# Reworking a nanobody against YoeB

The target was YoeB, a putative mRNA interferase from Bacteroidota. The binding site lay mostly on its helices, with contributions from strand and loop residues.

Target sequence: MGKYSVELVGTSKEDLQKIHKSGNKAIIKKIEALFLELSEHPQTGTGKPERLKNLPDMWSRRLDKKNRLLYTISEDLVVVYVVSLQGHYDDK

The binder was a 122-residue nanobody, numbered here sequentially along its chain rather than by an antibody scheme.

Starting nanobody: QVQLQESGGGLVQAGGSLRLSCAAAGRTLSRYYMGWFRQAPGKEREFVGTMSSVTSYTYYADSVKGRFIISRDNAKNTVYLQMNSLKPEDTAVYYCAAELITFDPNVNEVYWGQGTQVTVSS

The two are predicted to dock like this:
């Protein structure tokens, strides 16, 4: 377990539920690996971490060509807030 | 490299409760995605539920949602399955599984426990 708590906020819980329902194991494994990375070093690592230009304090990680994980970092609370897991996961 | 052992199974009447444990040895579970599965006689193994290794997120099969609760204790290197409002159709051998968390899509490192029998009488 890393230094930062990782908490699901915004639409991220619903997004994650859809991903699990779809049965896409590859993206589920990537999400869990990103969660671990965010808990350890939220500003560096896999998925081209970068800040969004028009939303200060919002960060992005790529999951694949069409899917991204958006998050914010609170250094004061030592928490990463995962806001959304953007993409199309619901196939039914 | 990871050895998993389930415990806590047994015979219980419908409406009752049981708590299963999955203790890990060899490696800490912090880098493993943990899940519970079950297999009834003559049926294929089915997914029961899973818990994120980092967040508190849990996901359950529809057949157990609202009745089963997964939790973990990283200090004891153990994952739990609290089973409430048990039904005869929950009768099965229950397995825990640990899958290595990795970005490499070609790496599939999965470990299974030996299973514990749960029997729910009507």
């Amino acid at each position: 377990m890393g230094k930062y708590s990782v908490e699901l906020v915004g639409t991220s819980k619903e997004d994650l539920q859809k991903i699990h329902k779809s049965g896409n194991k590859a993206i589920i494994k990537k999400i869990e690996a990103l969660f671990l990375e965010l808990s350890e070093h939220p500003q560096t690592g896999t998925g081209k971490p970068e800040r969004l230009k028009n939303l200060p304090d919002m960060w992005s990680r790529r999951l694949d060509k069409k899917n991204r994980l958006l998050y914010t970092i609170s250094e004061d609370l030592v928490v990463v807030y995962v806001v959304s897991l953007q993409g199309h996961y619901d196939d039914k | 490299q990871v050895q998993l052992q389930e415990s806590g199974g047994g015979l219980v009447q419908a409406g009752g409760s049981l708590r299963l444990s999955c203790a890990a040895a060899g490696r800490t579970l912090s880098r493993y995605y943990m899940g519970w599965f079950r297999q009834a006689p003559g049926k294929e193994r089915e997914f029961v539920g899973t818990m994120s290794s980092v967040t508190s997120y849990t996901y359950y099969a529809d057949s157990v949602k609202g009745r089963f609760i997964i939790s973990r204790d990283n200090a004891k290197n153990t994952v739990y399955l609290q089973m409430n409002s048990l039904k005869p159709e929950d009768t099965a051998v229950y397995y825990c599984a640990a899958e290595l968390i990795t970005f490499d899509p070609n790496v599939n490192e999965v470990y299974w426990g030996q299973g514990t029998q749960v029997t729910v009488s009507s």

Every structure and binding outcome described here was computed, not measured. Each trial made one or two replacements in the reference, meaning the best nanobody so far, and was judged against it.

The nanobody began with all three binding loops on the target. Its CDR1 and CDR2 met the target's His20 and Glu32, CDR2 also covered Val6, Leu8, Leu16 and Phe35, and CDR3 lay along Lys29, Ala33 and Glu37.

## CDR2 and CDR3 across the site

Trial 1 changed threonine 55 to tryptophan and isoleucine 101 to arginine, and the nanobody was predicted to be a far inferior binder. Thr55 in CDR2 had rested on the target's Val6 and Phe35, and Ile101 in CDR3 on its Glu32 and Ala33. The variant had no reliable docked structure. Either the bulky indole or the long, charged arginine may have been too much for these close contacts.

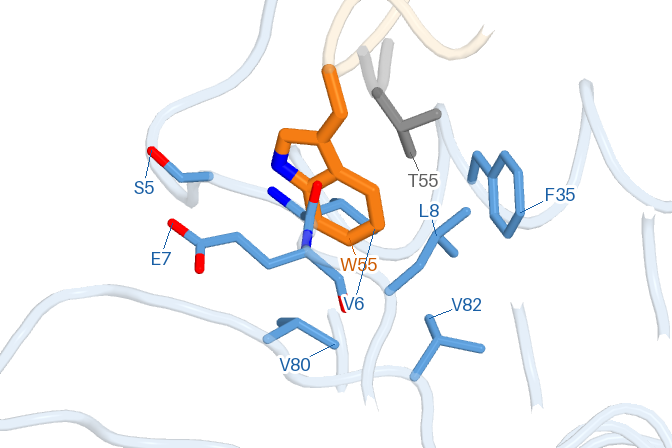
Threonine 55 to tryptophan, overlaid on the earlier pose near Val6, Leu8 and Phe35, with the old side chain gray, the new one orange and target residues blue. Throughout, dashed lines are the polar contacts of just the one model drawn; the text goes by what most predictions agree on, which may be fewer bonds.

In trial 2, the effect of valine 54 to methionine was predicted to be weaker binding. Val54 had touched the target's Val6, Phe35 and Leu36. Methionine kept the latter two but lost Val6, while the nanobody's Ser30 picked up the target's Met1. A short, branched side chain seemed to fit this hydrophobic patch better than a long, flexible one.

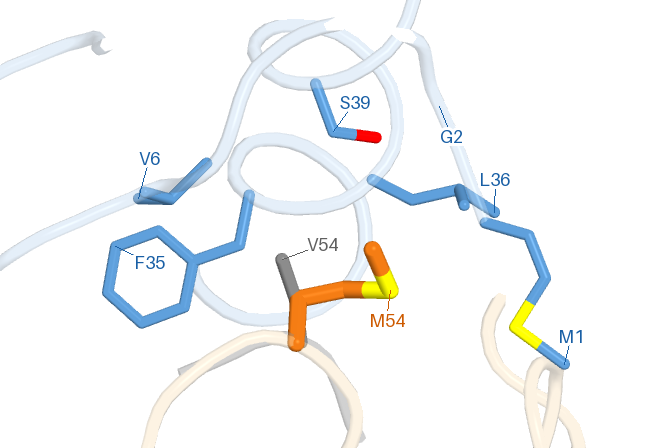
Valine 54 to methionine, beside the target's Val6, Phe35 and Leu36.

Trial 3 combined tyrosine 57 to threonine with tyrosine 59 to serine, and predicted affinity fell steeply. Between them, these CDR2 rings had covered the target's Leu8, Leu16, Gln17 and His20, with Tyr57 hydrogen bonding to the Gln17 backbone. The variant could not be placed confidently, plausibly because two small polar side chains left too much of that surface bare.

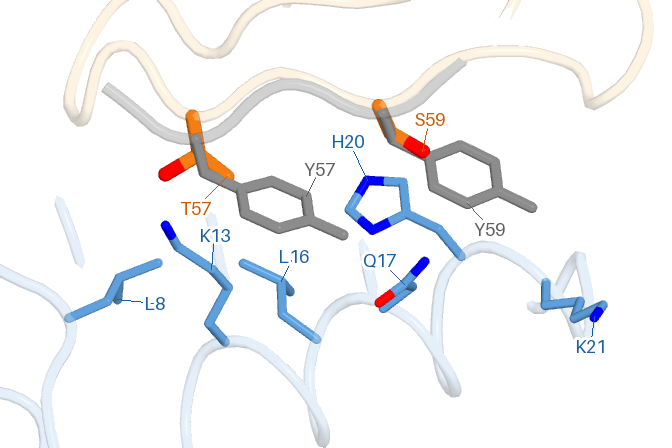
Tyrosine 57 to threonine and tyrosine 59 to serine, overlaid on the earlier pose near the target's Leu16, Gln17 and His20.

Trial 4, phenylalanine 103 to alanine with asparagine 108 to threonine, gave a stronger predicted binder, which became the reference. Phe103 in CDR3 had lain against the target's Ala33, Leu34, Glu37 and Thr46, whereas alanine only grazed Ala33 and Thr46. Position 108 just brushed the target's Lys29 before and after. The contacts did not explain the gain, and neither replacement could be credited alone.

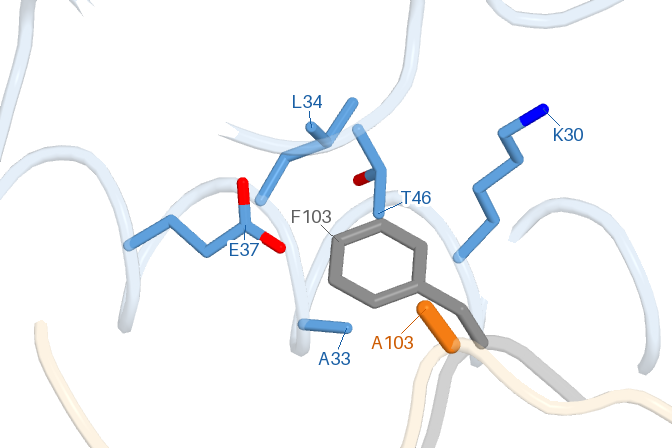
Phenylalanine 103 to alanine, beside the target's Ala33, Leu34, Glu37 and Thr46.

In trial 5, serine 53 to asparagine greatly destabilized the modelled complex. Both residues made the same backbone hydrogen bond from CDR2 to the target's Glu32, so the contacts offered no explanation. There may simply have been little room for a larger side chain.

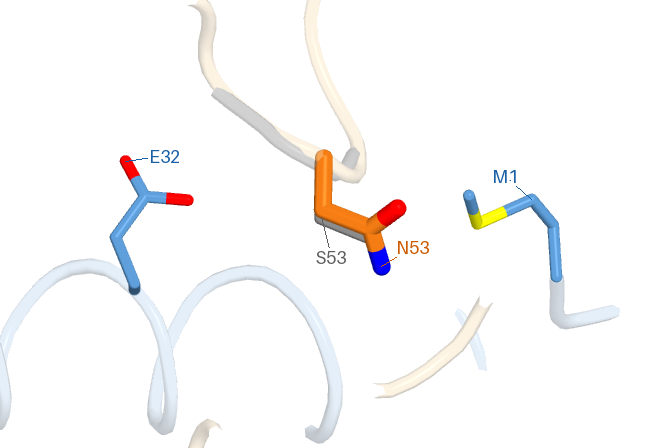
Serine 53 to asparagine, with the target's Met1 and Glu32.

With valine 54 to proline and aspartate 104 to tyrosine installed in trial 6, the nanobody was expected to be a much poorer binder. Val54 had been nestled among the target's Met1, Val6, Phe35 and Leu36, while Asp104 in CDR3 hardly reached its Lys29. No dependable pose emerged. Proline restricts the backbone and could have distorted CDR2, although the tyrosine could not be excluded as the cause.

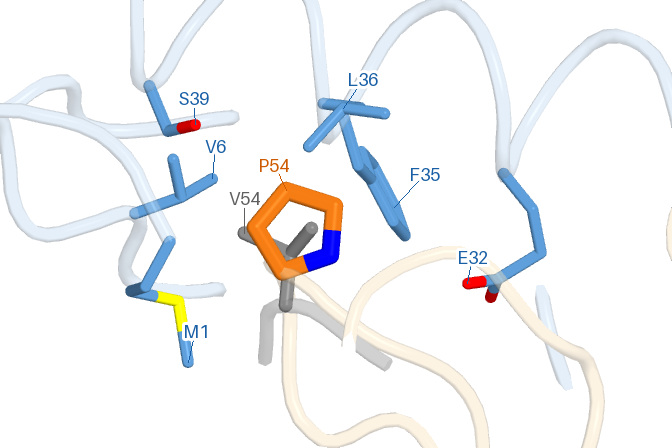
Valine 54 to proline, overlaid on the earlier pose near the target's Met1, Val6, Phe35 and Leu36.

Trial 7 paired alanine 103 to phenylalanine with threonine 108 to aspartate, and the computed effect was weaker binding. The ring regained the target's Ala33, Leu34, Glu37 and Thr46, while position 108 still only skimmed its Lys29. The nanobody's Ser53 gained a hydrogen bond to the target's Glu32 and its Glu99 settled against Lys29, but its Val107 lost a backbone hydrogen bond to that lysine. Broader contact again failed to go with better predicted binding.

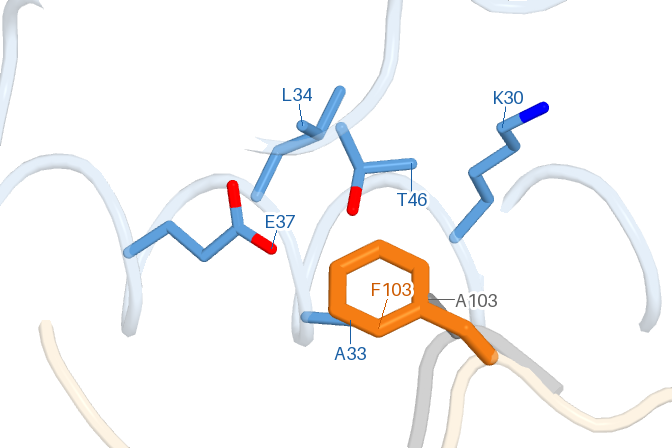
Alanine 103 to phenylalanine, beside the target's Ala33, Leu34, Glu37 and Thr46.

## Around the target's His20 and Glu32

When trial 8 changed tyrosine 57 to histidine, computed affinity dropped sharply. Histidine kept the target's Leu8 and Leu16, touched its Lys13 and hydrogen bonded to its Gln17, but no longer reached His20. The backbone hydrogen bonds from the nanobody's Ser53 and Val107 to the target's Glu32 and Lys29 also vanished. A smaller, more polar ring was probably a poor match for this partly hydrophobic surface.

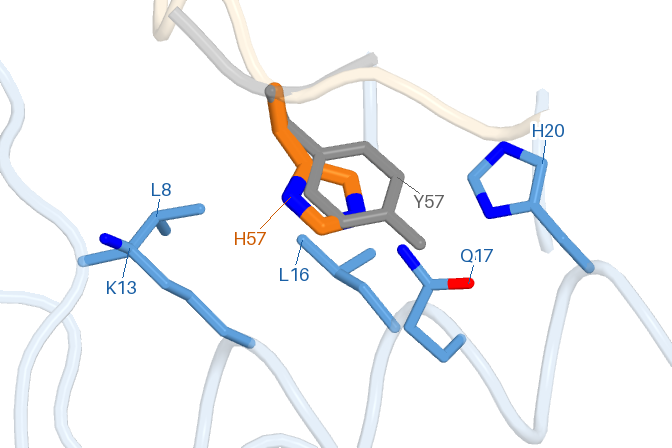
Tyrosine 57 to histidine, among the target's Leu8, Lys13, Leu16, Gln17 and His20.

The variant in trial 9, serine 52 to tryptophan with alanine 103 to phenylalanine, was predicted to bind far more weakly than the reference. Ser52 in CDR2 had hydrogen bonded to the target's Glu32, and Ala103 had made only glancing contacts. No trustworthy binding geometry was found. Earlier designs had docked with Phe103, so crowding by tryptophan was the likelier cause.

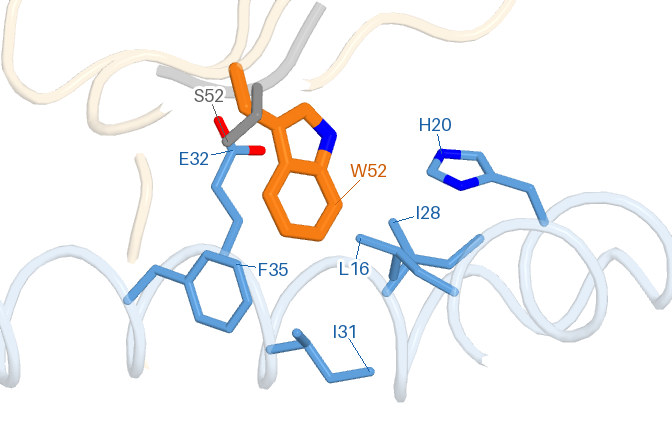
Serine 52 to tryptophan, near the target's His20, Ile28, Glu32 and Phe35.

Trial 10, tyrosine 33 to lysine, severely destabilized the predicted complex. Tyr33 in CDR1 had hydrogen bonded to the target's His20 and leaned on its Ile28 and Glu32. Lysine might seem a natural partner for that glutamate, yet the variant had no confident placement. Charge apparently did not make up for the lost ring and hydroxyl in this design.

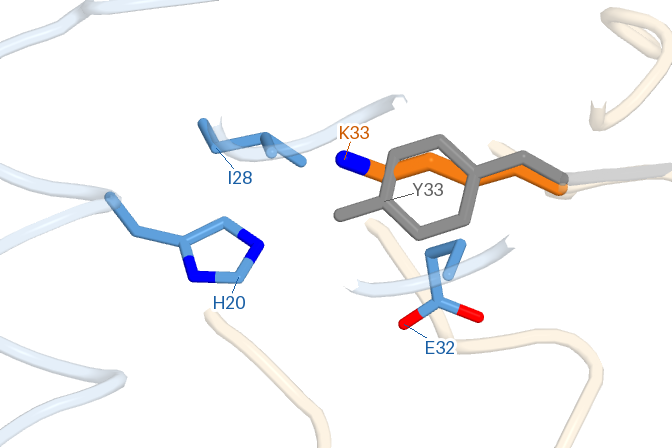
Tyrosine 33 to lysine, overlaid on the earlier pose near the target's His20, Ile28 and Glu32.

With tyrosine 57 to phenylalanine in trial 11, the nanobody was predicted to be a superior binder, and it became the reference. Removing the hydroxyl cost the hydrogen bond to the target's Gln17 backbone, but the ring kept Leu8, Leu16 and His20 and now also lay against Lys13 and Gln17. Nonpolar contact, perhaps including the carbon chains of those polar residues, seemed worth more than the bond.

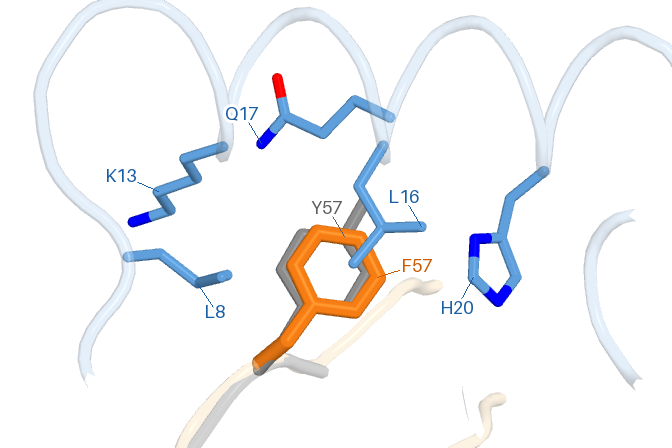
Tyrosine 57 to phenylalanine, among the target's Leu8, Lys13, Leu16, Gln17 and His20.

In trial 12, the effect of threonine 50 to tyrosine with phenylalanine 57 to methionine was expected to be much weaker binding. Thr50 in CDR2 had scarcely met the target's His20, whereas tyrosine pressed against and hydrogen bonded to both His20 and Glu32. Met57 lost His20, and the nanobody's Tyr59 gained the target's Gln17. Meanwhile its Tyr33 lost the target's His20 and Ile28, and its Ser53 lost the backbone bond to Glu32. The new ring may have displaced established contacts, though the two replacements could not be separated.

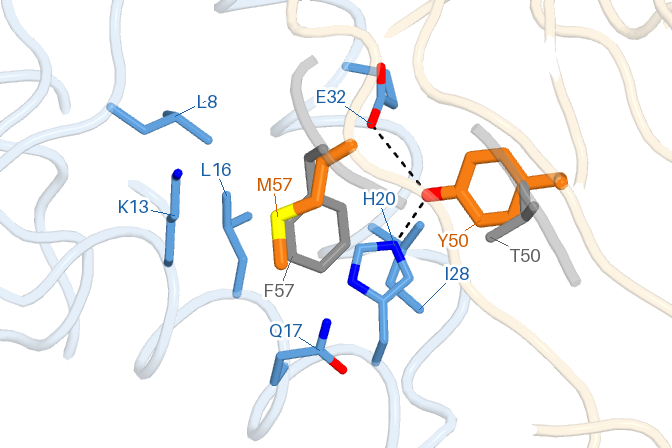
Threonine 50 to tyrosine and phenylalanine 57 to methionine, near the target's Leu16, Gln17, His20 and Glu32.

## CDR1 and the flanks of CDR2

When trial 13 changed threonine 28 to serine, predicted affinity was roughly preserved, and the reference stayed as it was. Neither residue at this CDR1 position touched the target consistently, so losing a methyl group presumably mattered little.

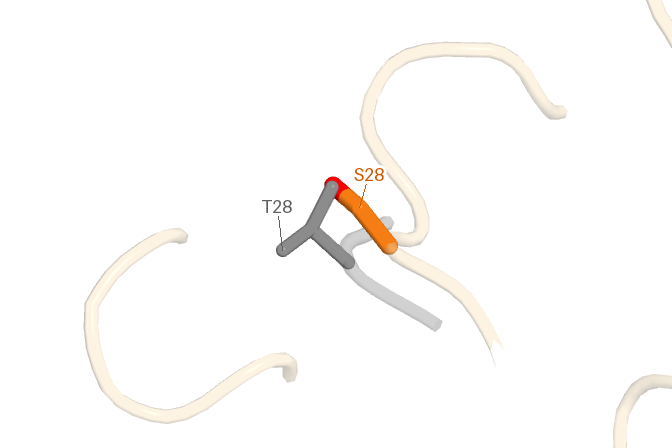
Threonine 28 to serine, with no target residue close enough to be drawn.

The tyrosine 59 to leucine variant in trial 14 was a much weaker predicted binder than the reference. Tyr59 had spanned the target's His20 and Lys21, while leucine met only His20. Hydrophobicity alone seemed insufficient without tyrosine's reach and flat shape.

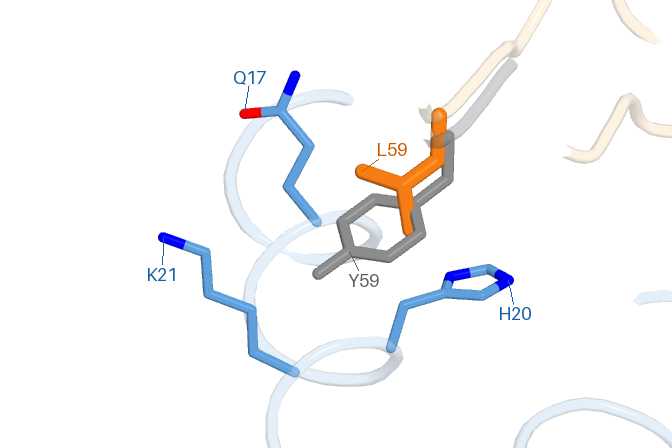
Tyrosine 59 to leucine, beside the target's Gln17, His20 and Lys21.

Trial 15 combined tyrosine 33 to arginine with phenylalanine 57 to tyrosine, strongly destabilizing the computed complex. It removed the ring that linked the target's His20, Ile28 and Glu32, and restored the less favored hydroxyl near its Gln17. With no reliable pose to inspect, the loss could not be assigned to either replacement alone.

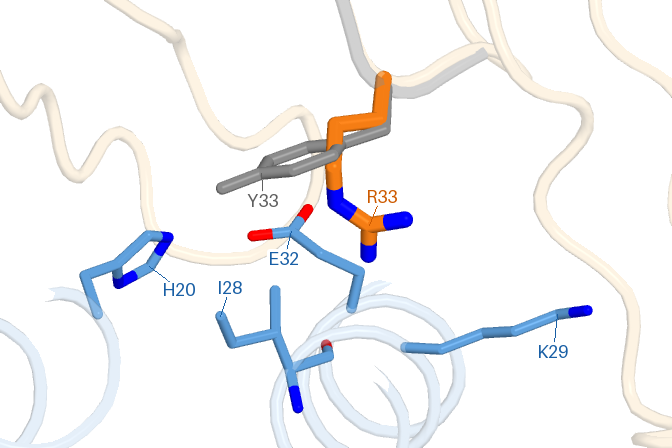
Tyrosine 33 to arginine, overlaid on the earlier pose near the target's His20, Ile28 and Glu32.

With serine 52 to tryptophan and threonine 55 to glycine in trial 16, the nanobody was expected to be a far inferior binder. Ser52 had bonded to the target's Glu32, and Thr55 had covered its Val6, Leu8 and Phe35. Like the earlier Trp52 variant, this one did not dock convincingly. That again suggested crowding, although glycine also removed a well-placed side chain.

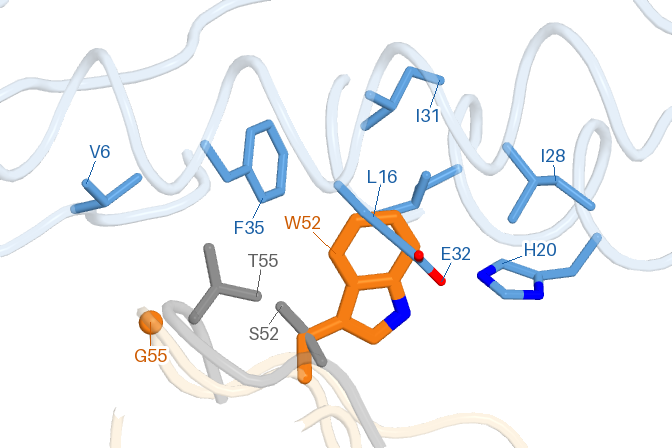
Serine 52 to tryptophan and threonine 55 to glycine, near the target's Val6, His20, Glu32 and Phe35.

In trial 17, the effect of tyrosine 33 to arginine with serine 56 to glycine was predicted to be stronger binding, and this variant became the reference. Arginine gave up tyrosine's contacts with the target's His20 and Ile28 and rested only on Glu32, an electrostatically suitable neighbor, though no salt bridge was seen. Position 56 had no consistent target contact either way, so the contacts did not account for the gain. Since Arg33 had fared badly in trial 15, it may have depended on Phe57, on glycine's backbone freedom, or on both.

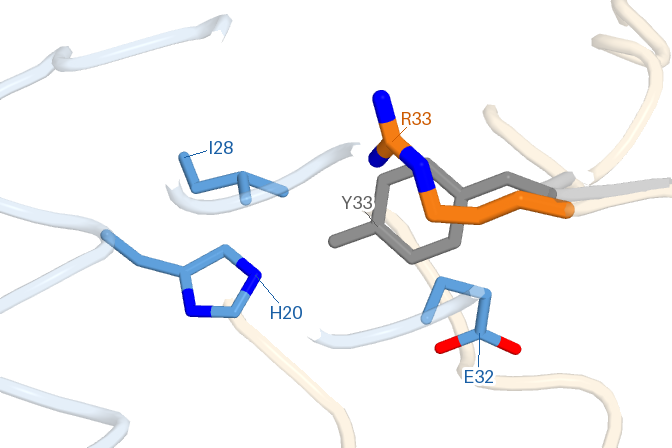
Tyrosine 33 to arginine, beside the target's His20, Ile28 and Glu32.

When trial 18 changed serine 30 to tyrosine and tyrosine 59 to tryptophan, modelled affinity fell heavily. Ser30 in CDR1 had only brushed the target's Met1 and Leu36, whereas tyrosine lay on both and hydrogen bonded to its Glu40. However, Trp59 held none of Tyr59's contacts with the target's Gln17, His20 and Lys21, and the backbone bonds from the nanobody's Ser53 and Val107 disappeared. Gains at the rim apparently could not offset these losses.

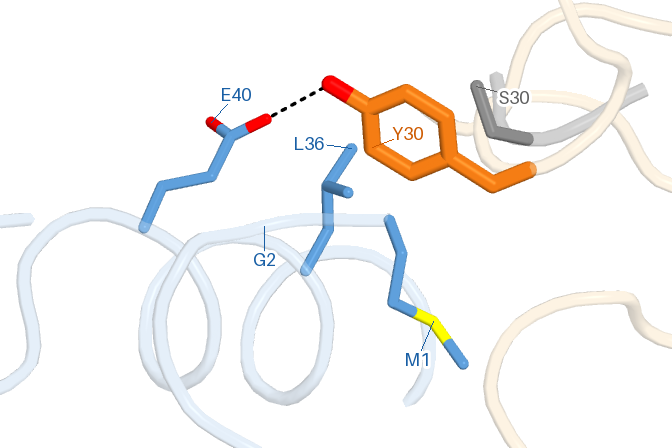
Serine 30 to tyrosine, near the target's Met1, Leu36 and Glu40.

## The interface as a whole

The best design came from trial 17 and carried Arg33, Gly56, Phe57, Ala103 and Thr108 as its differences from the start. It was predicted to bind far better than the starting nanobody, with a confidently modelled interface.

Final nanobody: QVQLQESGGGLVQAGGSLRLSCAAAGRTLSRYRMGWFRQAPGKEREFVGTMSSVTGFTYYADSVKGRFIISRDNAKNTVYLQMNSLKPEDTAVYYCAAELITADPNVTEVYWGQGTQVTVSS

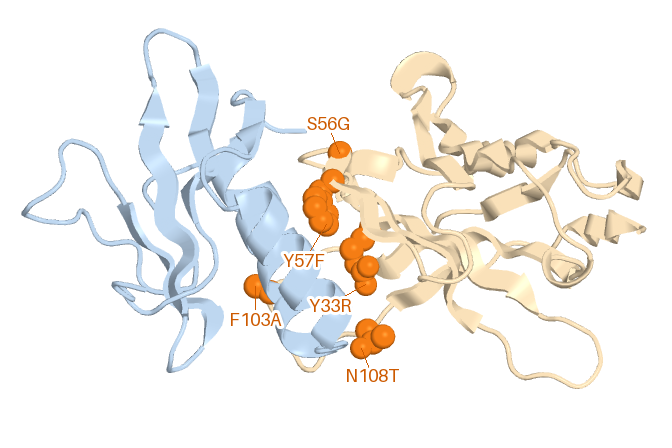
The final complex, with the target pale blue, the nanobody pale orange and side chains that differ from the start as orange spheres.

The predictions favored an interface carried mainly by CDR2. They preferred small serines at nanobody positions 52 and 53 to hydrogen bond with the target's Glu32, and compact Val54 and Thr55 over its Val6 and Phe35. Phenylalanine was the best residue tried at position 57, between the target's Leu8, Leu16 and His20, and tyrosine the best at position 59, along its Gln17, His20 and Lys21.

In CDR3, the favored design kept hydrophobic Ile101 against the target's Glu32, Ala33 and Leu36, with backbone hydrogen bonds from Asp104 and Val107 to the target's Lys29. The nanobody's Ala103 with Thr108, and Arg33 with Gly56, were supported only as pairs.

The predictions argued against enlarging the nanobody's positions 52 to 55, replacing its rings at 57 and 59 with smaller side chains, or putting lysine at 33. They also disfavored variants that added contacts while losing the backbone hydrogen bonds to the target's Glu32 or Lys29.